The starting design was an antibody Fv, a paired VH and VL, set against a DUF4019 domain-containing protein from Massilia. How it sat on this target could not be modelled with any certainty. All structures and all effects of sequence changes were computed, and none was measured.

Target sequence: MTMRFAIAVLAASMLVASPARAERASAIHKSQEAAVAWLDLVDSGQYAESWDHAATSFQYAISKPRWSEKVRALRAPLGPVRARRLKWAKYTETLPDLPSGQYVVLEYETRFDNRVSATEKVTPVQDNNGVWKVSSYAID

Starting design: VH: EVQLVQSGAEVKKPGESLRISCKGSGYGFTYLQISWVRQMPGKGLEWMGRIIAYASEINYSPSFQGHVTLSADKSISTAYLQWSSLKASDTAIYYCARFLPFNGKPYDSWGQGTLVTVSS VL: DIQMTQSPSSLSASVGDRVTITCRASQSIENYLNWYQQKPGKAPKLLIYAASKLASGVPSRFSGRLSGTDFTLTISSLQPEDFATYYCQQAYSTPRTFGQGTKVEIK

Folding the sequences together gives this model.
């Protein structure tokens, strides 16, 4: 009885102590799914559609035509993507000059036909409906 | 290019109220954030606070919390800085500035400044 | 609040000199540091963002470096138009604090 109670208490303690970790792990997983889906649009040259599927803060920061022009200038010289690997993910609730929210910063190492290594940063944010959408993109 | 045009210079007495404005033009101003920066005569720059109009979020520096109010009217692309009761120490130049996230190349636009003089 | 300690408060230099200005953050701010130039009677102008990246239109004689919580702005060959006051600003957290400024005077 004491052993079963002790196990139940430890499990309850782990569950209580684990909700924040489980929530972050779920956020990182869902944000990676959102980033991959969004990057598929960019990789296939669907720049206007990538804007349509971006977070509200992304859309407010740049117009659809200007985004299409900017991302074409960034990506066209690089050629097709050949490999993309997630290097790290960081959960945060604040970023400079963005509203408070749930963010995941994803950094990829990406190989293109015309560039052996580039760093891509993709930052999904969770919207009011619990849907993850890309709020920013940068490539070095 | 985004331009920020501030209201003209003001001469006030202690205890009076004042609202100064920052009107933006260019894409997305009504949905972006505006920061306010104070520069007292002969002194450096002090960040006062920011308003993120599209998110209804306002952040104040602790030094200015309760002393000033930030607001915006998105329909006319205008941000405001307001005092309910001015002090002589409010004599300064006030700049509005637009800051953008670091995840891309920033757009950084500053207003021309508004001189506020508070004297008896 | 994150304090930014900037030094020197002023300096005099000749055209062509290498000038270095430093800022130290009171805690880690990663690379969220900006450098601004302000000329008398004018609004500040962004020179450097993300500690080391040049803003649009800024001459290549300006550069930024970071090491831990120490940040430097370097002007490799000072020009007459570089007479100004320079400020660092951390953009890591609210409130976004400035250094006290460095006035650069041309001999």
């Amino acid at each position: 009885m004491t052993m079963r109670f002790a196990i139940a208490v430890l499990a309850a303690s782990m569950l209580v102590a684990s909700p924040a970790r489980a929530e972050r792990a779920s956020a990182i997983h869902k944000s990676q799914e959102a980033a991959v889906a969004w990057l598929d649009l960019v990789d296939s040259g669907q720049y206007a559609e990538s804007w349509d599927h971006a977070a509200t803060s992304f859309q407010y920061a740049i117009s659809k035509p200007r985004w299409s022009e900017k991302v074409r200038a960034l990506r066209a010289p690089l050629g097709p993507v050949r490999a993309r690997r997630l290097k790290w993910a960081k959960y945060t609730e604040t970023l400079p000059d963005l509203p408070s929210g749930q963010y995941v910063v994803l950094e990829y190492e990406t190989r293109f036909d015309n560039r052996v290594s580039a760093t891509e940063k993709v930052t999904p944010v969770q919207d009011n409906n619990g849907v993850w959408k890309v709020s920013s993109y940068a490539i070095d | 290019e985004v331009q920020l045009v501030q209201s003209g210079a003001e001469v006030k007495k202690p205890g009076e109220s004042l609202r100064i404005s920052c009107k933006g033009s260019g894409y997305g101003f009504t949905y972006l954030q505006i920061s306010w920066v104070r520069q007292m005569p002969g002194k450096g720059l002090e960040w006062m606070g920011r308003i993120i109009a599209y998110a209804s979020e306002i952040n104040y520096s602790p030094s200015f919390q309760g002393h000033v109010t930030l607001s915006a009217d998105k329909s006319i692309s205008t941000a405001y800085l307001q005092w309910s009761s001015l002090k002589a120490s409010d004599t300064a130049i006030y700049y509005c500035a637009r800051f953008l996230p670091f995840n891309g190349k920033p757009y950084d636009s500053w207003g021309q400044g508004t001189l506020v003089t508070v004297s008896s | 609040d994150i304090q930014m300690t900037q030094s020197p408060s002023s300096l005099s230099a000749s055209v062509g000199d290498r000038v270095t200005i430093t800022c130290r953050a009171s805690q880690s701010i990663e690379n969220y540091l900006n450098w601004y130039q302000q000329k008398p009677g004018k609004a500040p102008k962004l020179l450097i963002y993300a500690a080391s990246k040049l803003a649009s239109g800024v001459p290549s004689r300006f550069s930024g470096r970071l090491s831990g919580t120490d940040f430097t702005l370097t002007i490799s060959s000072l020009q007459p138009e570089d007479f100004a006051t320079y400020y660092c600003q951390q953009a890591y957290s609210t409130p976004r604090t400035f250094g006290q400024g460095t006035k650069v005077e041309i001999k």

Residues were numbered sequentially along each chain, not by an antibody scheme. Each variant was made from, and compared with, the baseline, meaning the best design up to that point.

## Variant 1

With VH p.Leu32Phe in CDR-H1, VH p.Leu100Asn in CDR-H3 and VL p.Arg96Asn in CDR-L3, predicted binding worsened. Neither this variant nor the starting design had a reliable placement on the target, so contacts could not explain the result. The swaps were dropped.

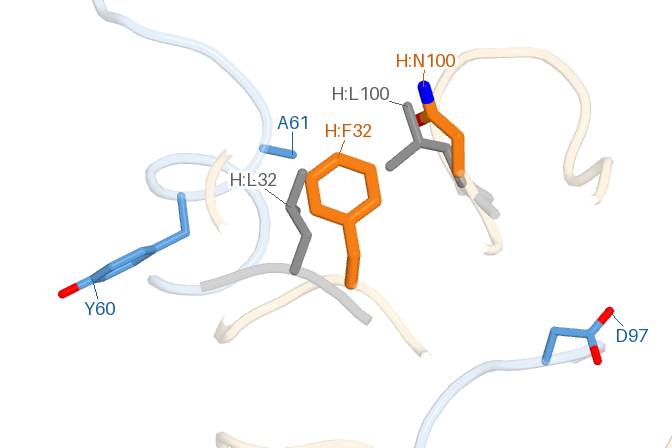
VH p.Leu32Phe and p.Leu100Asn are shown with target Tyr60, Ala61 and Asp97, with old side chains gray, new ones orange and target residues blue. Only one of the repeated predictions is pictured each time, with dashes for its possible hydrogen bonds; a bond that most other predictions lack is treated as absent in the text.

## Variant 2

The variant combining VH p.Asn103Leu and p.Tyr107Glu in CDR-H3 with VL p.Thr94Arg in CDR-L3 was predicted to bind far more tightly than the baseline. A defined pose emerged. VH Leu103 lay against target Phe58 and Ile62 and made a backbone hydrogen bond to target Lys70, with which VH Glu107 formed a salt bridge. VL Arg94 only grazed target Thr94, Leu95 and Ser100.

A nonpolar side chain on a hydrophobic patch and an acid beside a lysine both made chemical sense, but no swap could be credited alone. All three were carried forward.

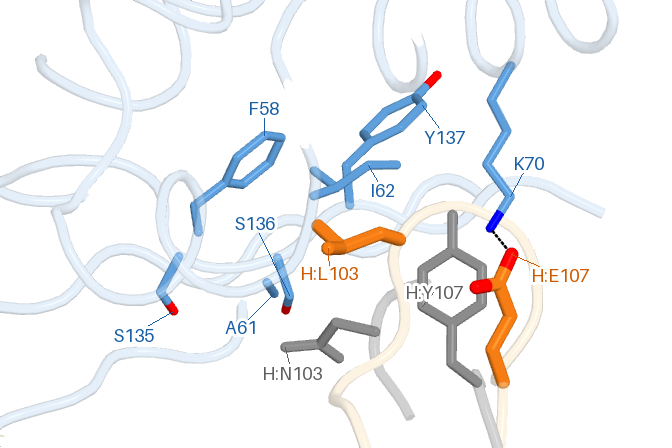
VH p.Asn103Leu and p.Tyr107Glu are shown with target Phe58, Ile62, Lys70 and Tyr137, with the old binder laid onto the new pose.

## Variant 3

The VH p.Tyr31Ile form was predicted to grip the target less tightly. In CDR-H1, Tyr31 had rested against target Tyr60, on a helix, whereas isoleucine found no lasting partner. VH Leu32, Gln33 and Phe102 gained contacts, but VH Gly104 lost its main-chain hydrogen bond with target Tyr137. The branched side chain may have kept bulk in the loop without a useful contact, and it was rejected.

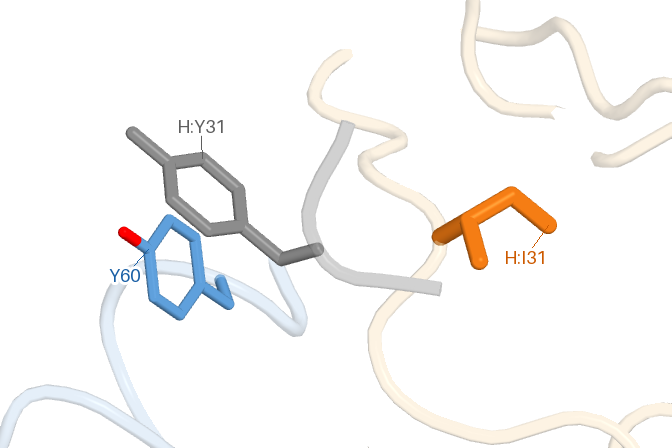
VH p.Tyr31Ile is shown with target Tyr60.

## Variant 4

Introduced into the baseline, VH p.Leu103Thr produced a predicted loss in binding. The CDR-H3 residue gave up target Phe58, Ile62 and Lys70 and lay instead against the target strand bearing Tyr137 and Ala138. Threonine's hydroxyl probably suited the hydrophobic patch poorly, and leucine stayed.

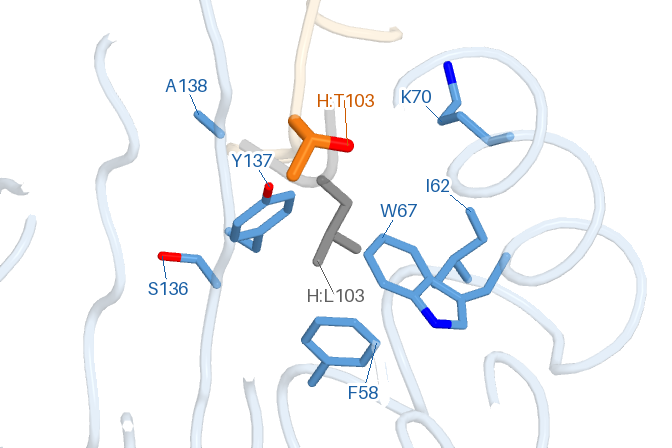
VH p.Leu103Thr is shown with target Phe58, Ile62, Lys70, Tyr137 and Ala138.

## Variant 5

Owing to VH p.Phe99Asp in CDR-H3, the modelled complex weakened. Phe99 had only brushed target Asp97, and aspartate made no consistent contact. VH Leu103 reached target Tyr137, but VH Gly104 lost its hydrogen bond to that residue and VH Glu57 its packing against target Pro99. An acid near target Asp97 may have been repelled, or the ring may have supported CDR-H3. The swap was discarded.

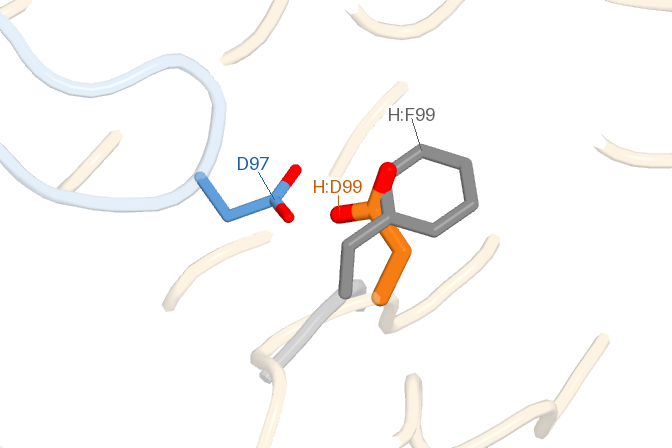
VH p.Phe99Asp is shown with target Asp97.

## Variant 6

Carrying VL p.Arg96Leu, the binder formed a weaker predicted interaction than the baseline. The CDR-L3 arginine had made a salt bridge with Asp97 in a target loop, and leucine held no contact in its place. Loss of this charge pair was the likely cause, and arginine was retained.

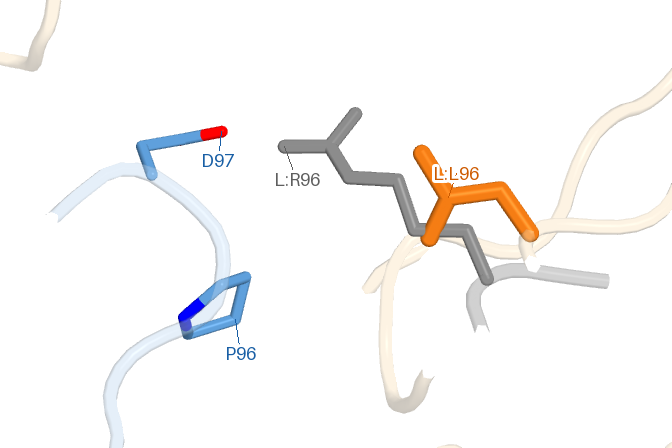
VL p.Arg96Leu is shown with target Pro96 and Asp97.

## Variant 7

With VH p.Leu103Val, predicted binding held about steady. Valine kept target Phe58 and Ile62 and added Ala61, although the backbone hydrogen bond to target Lys70 disappeared. Valine resembles threonine in shape but lacks the hydroxyl, so the comparison suggested that nonpolar character mattered more here than length. The baseline was unchanged.

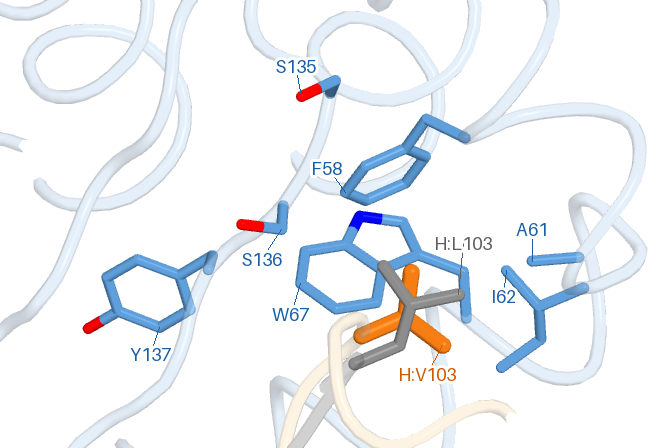
VH p.Leu103Val is shown with target Phe58, Ala61 and Ile62.

## Variant 8

The variant combining VH p.Glu57Asp in CDR-H2, VH p.Leu103Ile in CDR-H3 and VL p.Lys53Arg in CDR-L2 was predicted to bind about as tightly as the baseline. The shorter VH Asp57 kept a hydrogen bond to the backbone of target Ser100, but lost the bond to its side chain and the contact with target Pro99. VH Ile103 preserved leucine's contacts and added target Trp67.

VL Arg53 retained the salt bridge with target Asp140 and added a hydrogen bond to its backbone, but came near the like charge of target Arg115. Gains and losses among these conservative swaps may have cancelled, and none was kept.

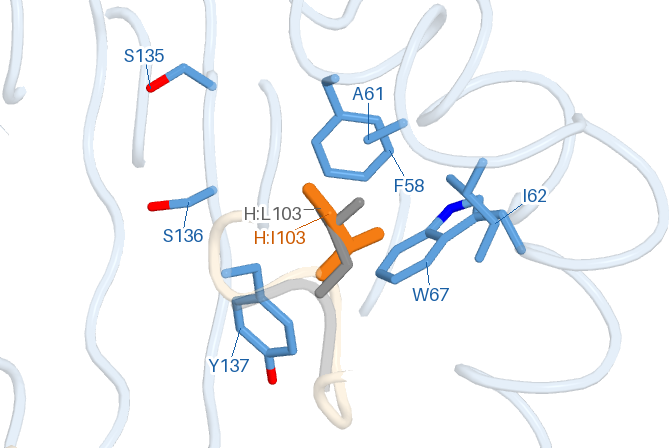
VH p.Leu103Ile is shown with target Phe58, Ile62 and Trp67.

## Variant 9

The VH p.Pro101His form was predicted to grip the target more tightly. In CDR-H3, proline had lain against target Asp97 and Leu98, whereas histidine hydrogen-bonded to Asp97. VH Leu103 gained contact with target Tyr137 as VH Gly104 lost its main-chain bond there. Proline cannot donate a hydrogen bond, so offering a donor to the carboxylate plausibly explained the gain. This variant became the baseline.

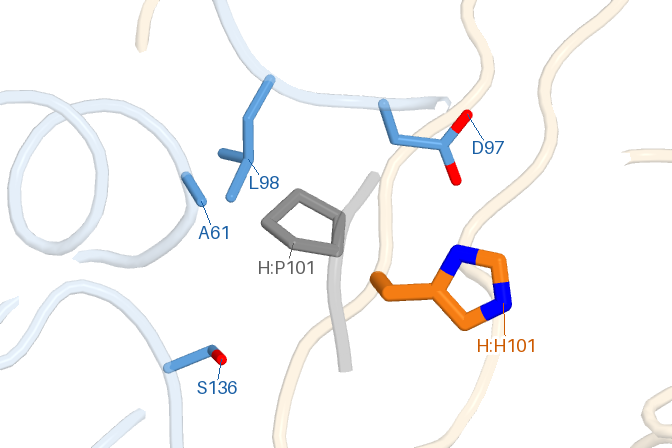
VH p.Pro101His is shown with target Asp97 and Leu98.

## Variant 10

Introduced into the baseline, VH p.Tyr31Gly produced a predicted gain in binding. Glycine only skimmed target Tyr60, which the tyrosine had pressed against, while VH Tyr54 gained contact with target Ser57. Because isoleucine had fared worse here, merely removing the ring did not explain the gain. Glycine's small size or flexibility may have let the neighboring loops settle, and it was carried forward.

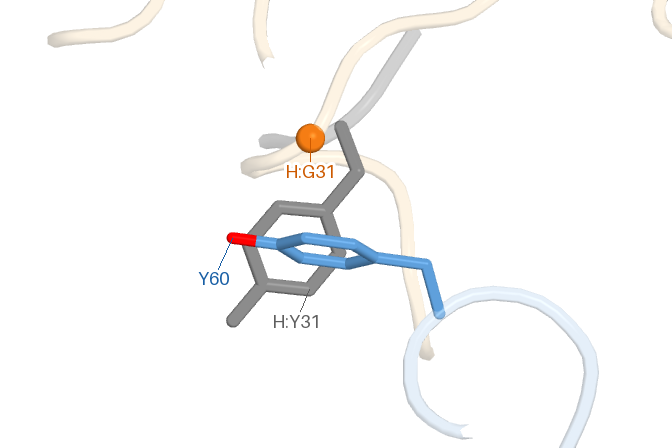
VH p.Tyr31Gly is shown with target Tyr60.

## Variant 11

With VL p.Tyr92Leu in CDR-L3, the modelled complex stayed about as strong as before. Tyrosine had no persistent contact, and leucine came only lightly against target Pro96. The position appeared peripheral, and the swap was not adopted.

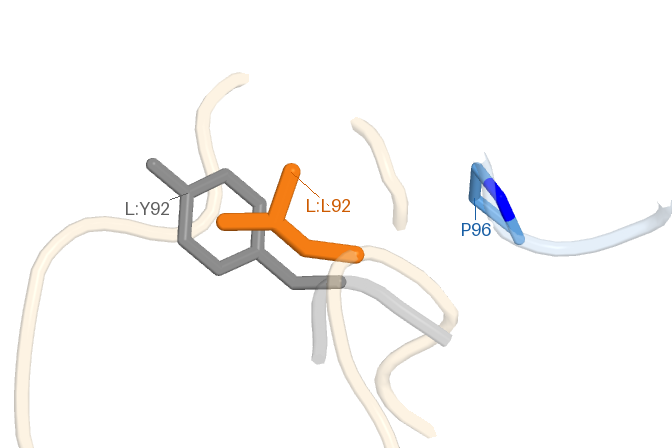
VL p.Tyr92Leu is shown with target Pro96.

## Variant 12

Carrying VH p.Leu103Arg, the binder formed a far weaker predicted interaction than the baseline. By this stage Leu103 nestled among target Trp67, Lys70, Leu74 and Tyr137, with a main-chain hydrogen bond to Tyr137. Arginine kept none of this and merely grazed target Ala138, and VH Phe102 lost contact with target Lys70. A long, positive side chain probably could not occupy a largely nonpolar site bordered by lysine. Leucine stayed.

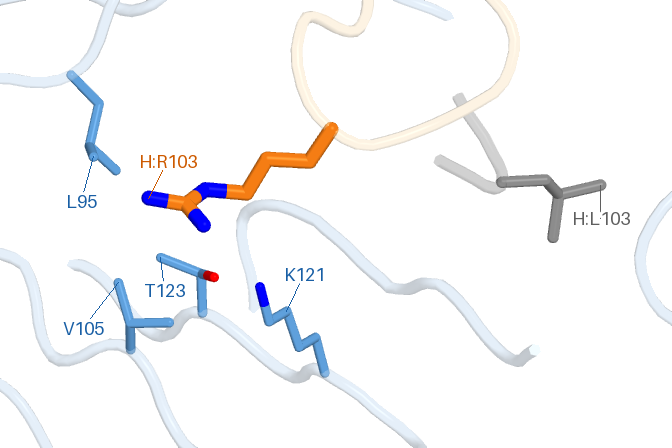
VH p.Leu103Arg is shown with target Leu95, Val105, Lys121 and Thr123, with the old binder laid onto the new pose.

## Variant 13

With VH p.Tyr27Pro and p.Gly28Ser in CDR-H1 and VL p.Arg96Tyr in CDR-L3, predicted binding worsened greatly. The VH positions lost faint contacts with target Ser63 and Tyr60, respectively. VL Tyr96 traded the salt bridge with target Asp97 for glancing contact with target Leu95 and Pro96, and VH Leu103 lost its main-chain bond with target Tyr137. The missing salt bridge probably contributed, as in variant 6, but the VH swaps could also have done harm. All were dropped.

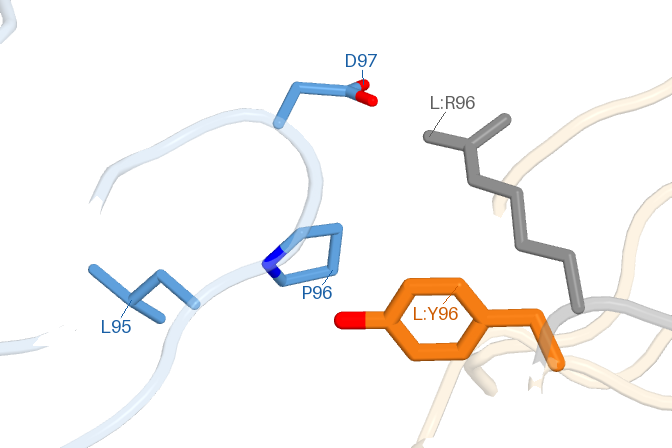
VL p.Arg96Tyr is shown with target Leu95, Pro96 and Asp97.

## Variant 14

The VH p.Glu57Met variant was predicted to bind far less tightly than the baseline. Like glutamate, methionine in CDR-H2 lay against target Pro99 and Ser100, but the hydrogen bonds to the serine's backbone and side chain vanished. Those bonds thus seemed to matter more than the packing, consistent with variant 8, where aspartate kept the backbone bond. Glutamate was retained.

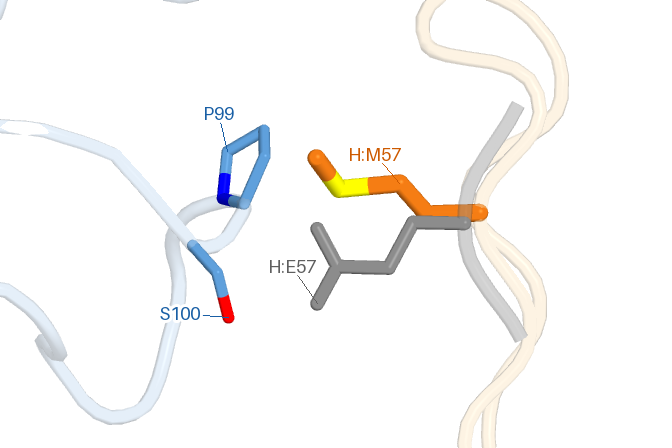
VH p.Glu57Met is shown with target Pro99 and Ser100.

## Variant 15

The VH p.Phe102Ile form was predicted to grip the target more tightly. Isoleucine kept this CDR-H3 position's contacts with target Ile62 and Lys70 and added Ala61. The salt bridge from VH Glu107 to target Lys70 reappeared, although VH Leu103 lost its main-chain bond with target Tyr137. A more compact hydrophobic side chain may have fitted this helical surface better. The variant became the baseline.

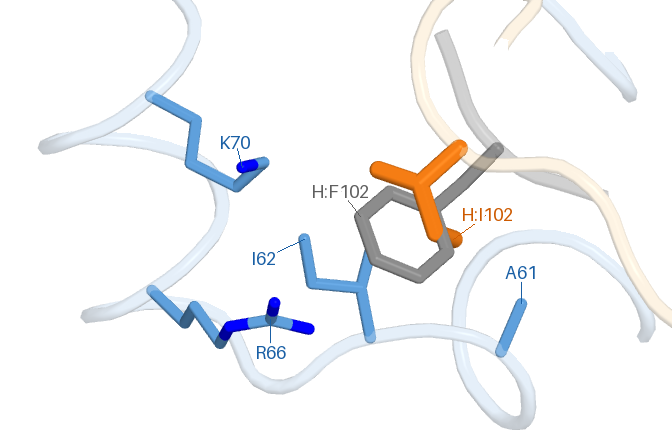
VH p.Phe102Ile is shown with target Ala61, Ile62, Arg66 and Lys70.

## Variant 16

Introduced together, VH p.Thr30Ala and p.Gln33Trp in CDR-H1 and VL p.Tyr92Leu in CDR-L3 produced little net change in predicted binding. VH Trp33 kept glutamine's hydrogen bond to the backbone of target Asp97 and added packing against target Leu98 and Pro99. VH 30 and VL 92 still only brushed target Tyr60 and Pro96, respectively.

VH Tyr27, Leu32 and Leu100 reached target Ala61 as VH Ile102 left it, and VH Arg50 lost its hydrogen bond to the backbone of target Leu98. The exchanges apparently balanced, and the baseline stood.

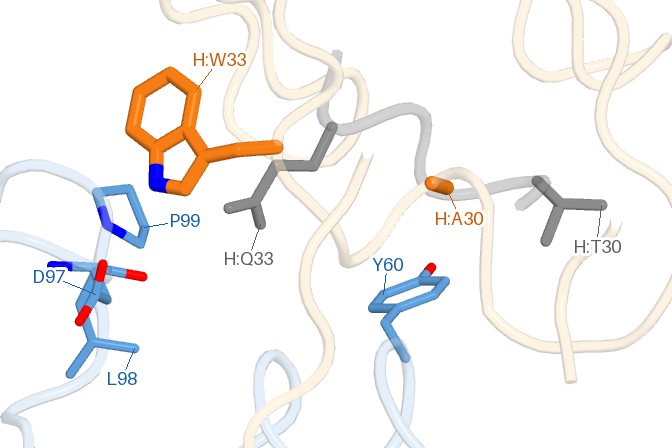
VH p.Gln33Trp and p.Thr30Ala are shown with target Tyr60, Asp97, Leu98 and Pro99.

## Variant 17

Owing to VH p.Ile102Ser, the modelled complex weakened. Serine lost target Ala61 and Lys70 and retained only slight contact with target Ile62. It was probably too small and polar to cover this surface, and a new salt bridge between VL Glu30 and target Lys90 did not compensate. Isoleucine stayed.

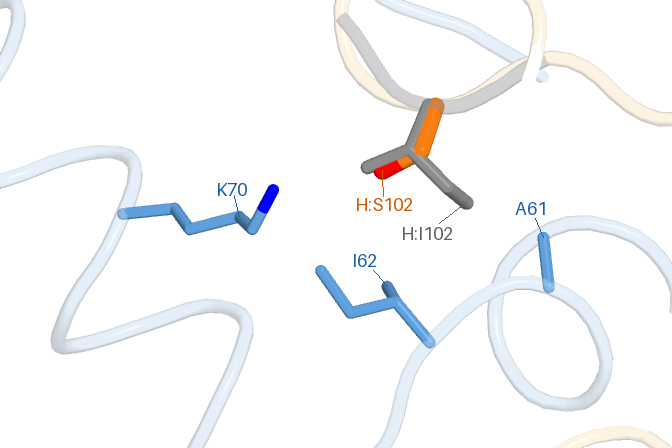
VH p.Ile102Ser is shown with target Ala61, Ile62 and Lys70.

## The resulting design

Variant 15 was the best overall, with a confidently modelled interface and far better predicted binding than the start. It carried VH p.Tyr31Gly, p.Pro101His, p.Phe102Ile, p.Asn103Leu and p.Tyr107Glu, and VL p.Thr94Arg.

Final design: VH: EVQLVQSGAEVKKPGESLRISCKGSGYGFTGLQISWVRQMPGKGLEWMGRIIAYASEINYSPSFQGHVTLSADKSISTAYLQWSSLKASDTAIYYCARFLHILGKPEDSWGQGTLVTVSS VL: DIQMTQSPSSLSASVGDRVTITCRASQSIENYLNWYQQKPGKAPKLLIYAASKLASGVPSRFSGRLSGTDFTLTISSLQPEDFATYYCQQAYSRPRTFGQGTKVEIK

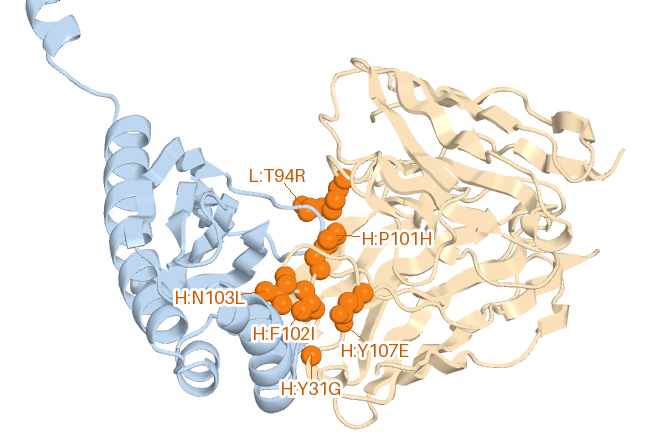
The whole final complex is shown with the target pale blue, the binder pale orange and the side chains that differ from the start as orange spheres.

## What the predictions favored

On the target's helical face, the predictions favored aliphatic side chains in CDR-H3: isoleucine at VH 102 against target Ala61, Ile62 and Lys70, and leucine at VH 103 against target Trp67, Lys70, Leu74 and Tyr137. Valine served about as well at VH 103 when tested. Glycine was preferred at VH 31, beside target Tyr60.

On the target loop spanning Pro96 to Ser100, they favored polar partners: a positive charge at VL 96 and a hydrogen-bonding histidine at VH 101 for target Asp97, and an acid at VH 57 for target Ser100. The final model also paired VH Glu107 with target Arg66 and Lys70, VH Glu1 with target Arg66, and VL Lys53 with target Asp140, although none of these was tested alone.

The changes to avoid, by prediction, were small polar or charged residues in place of the hydrophobic pair at VH 102 and 103, aspartate at VH 99, isoleucine at VH 31, and any loss of the charge at VL 96 or the hydrogen bonding at VH 57.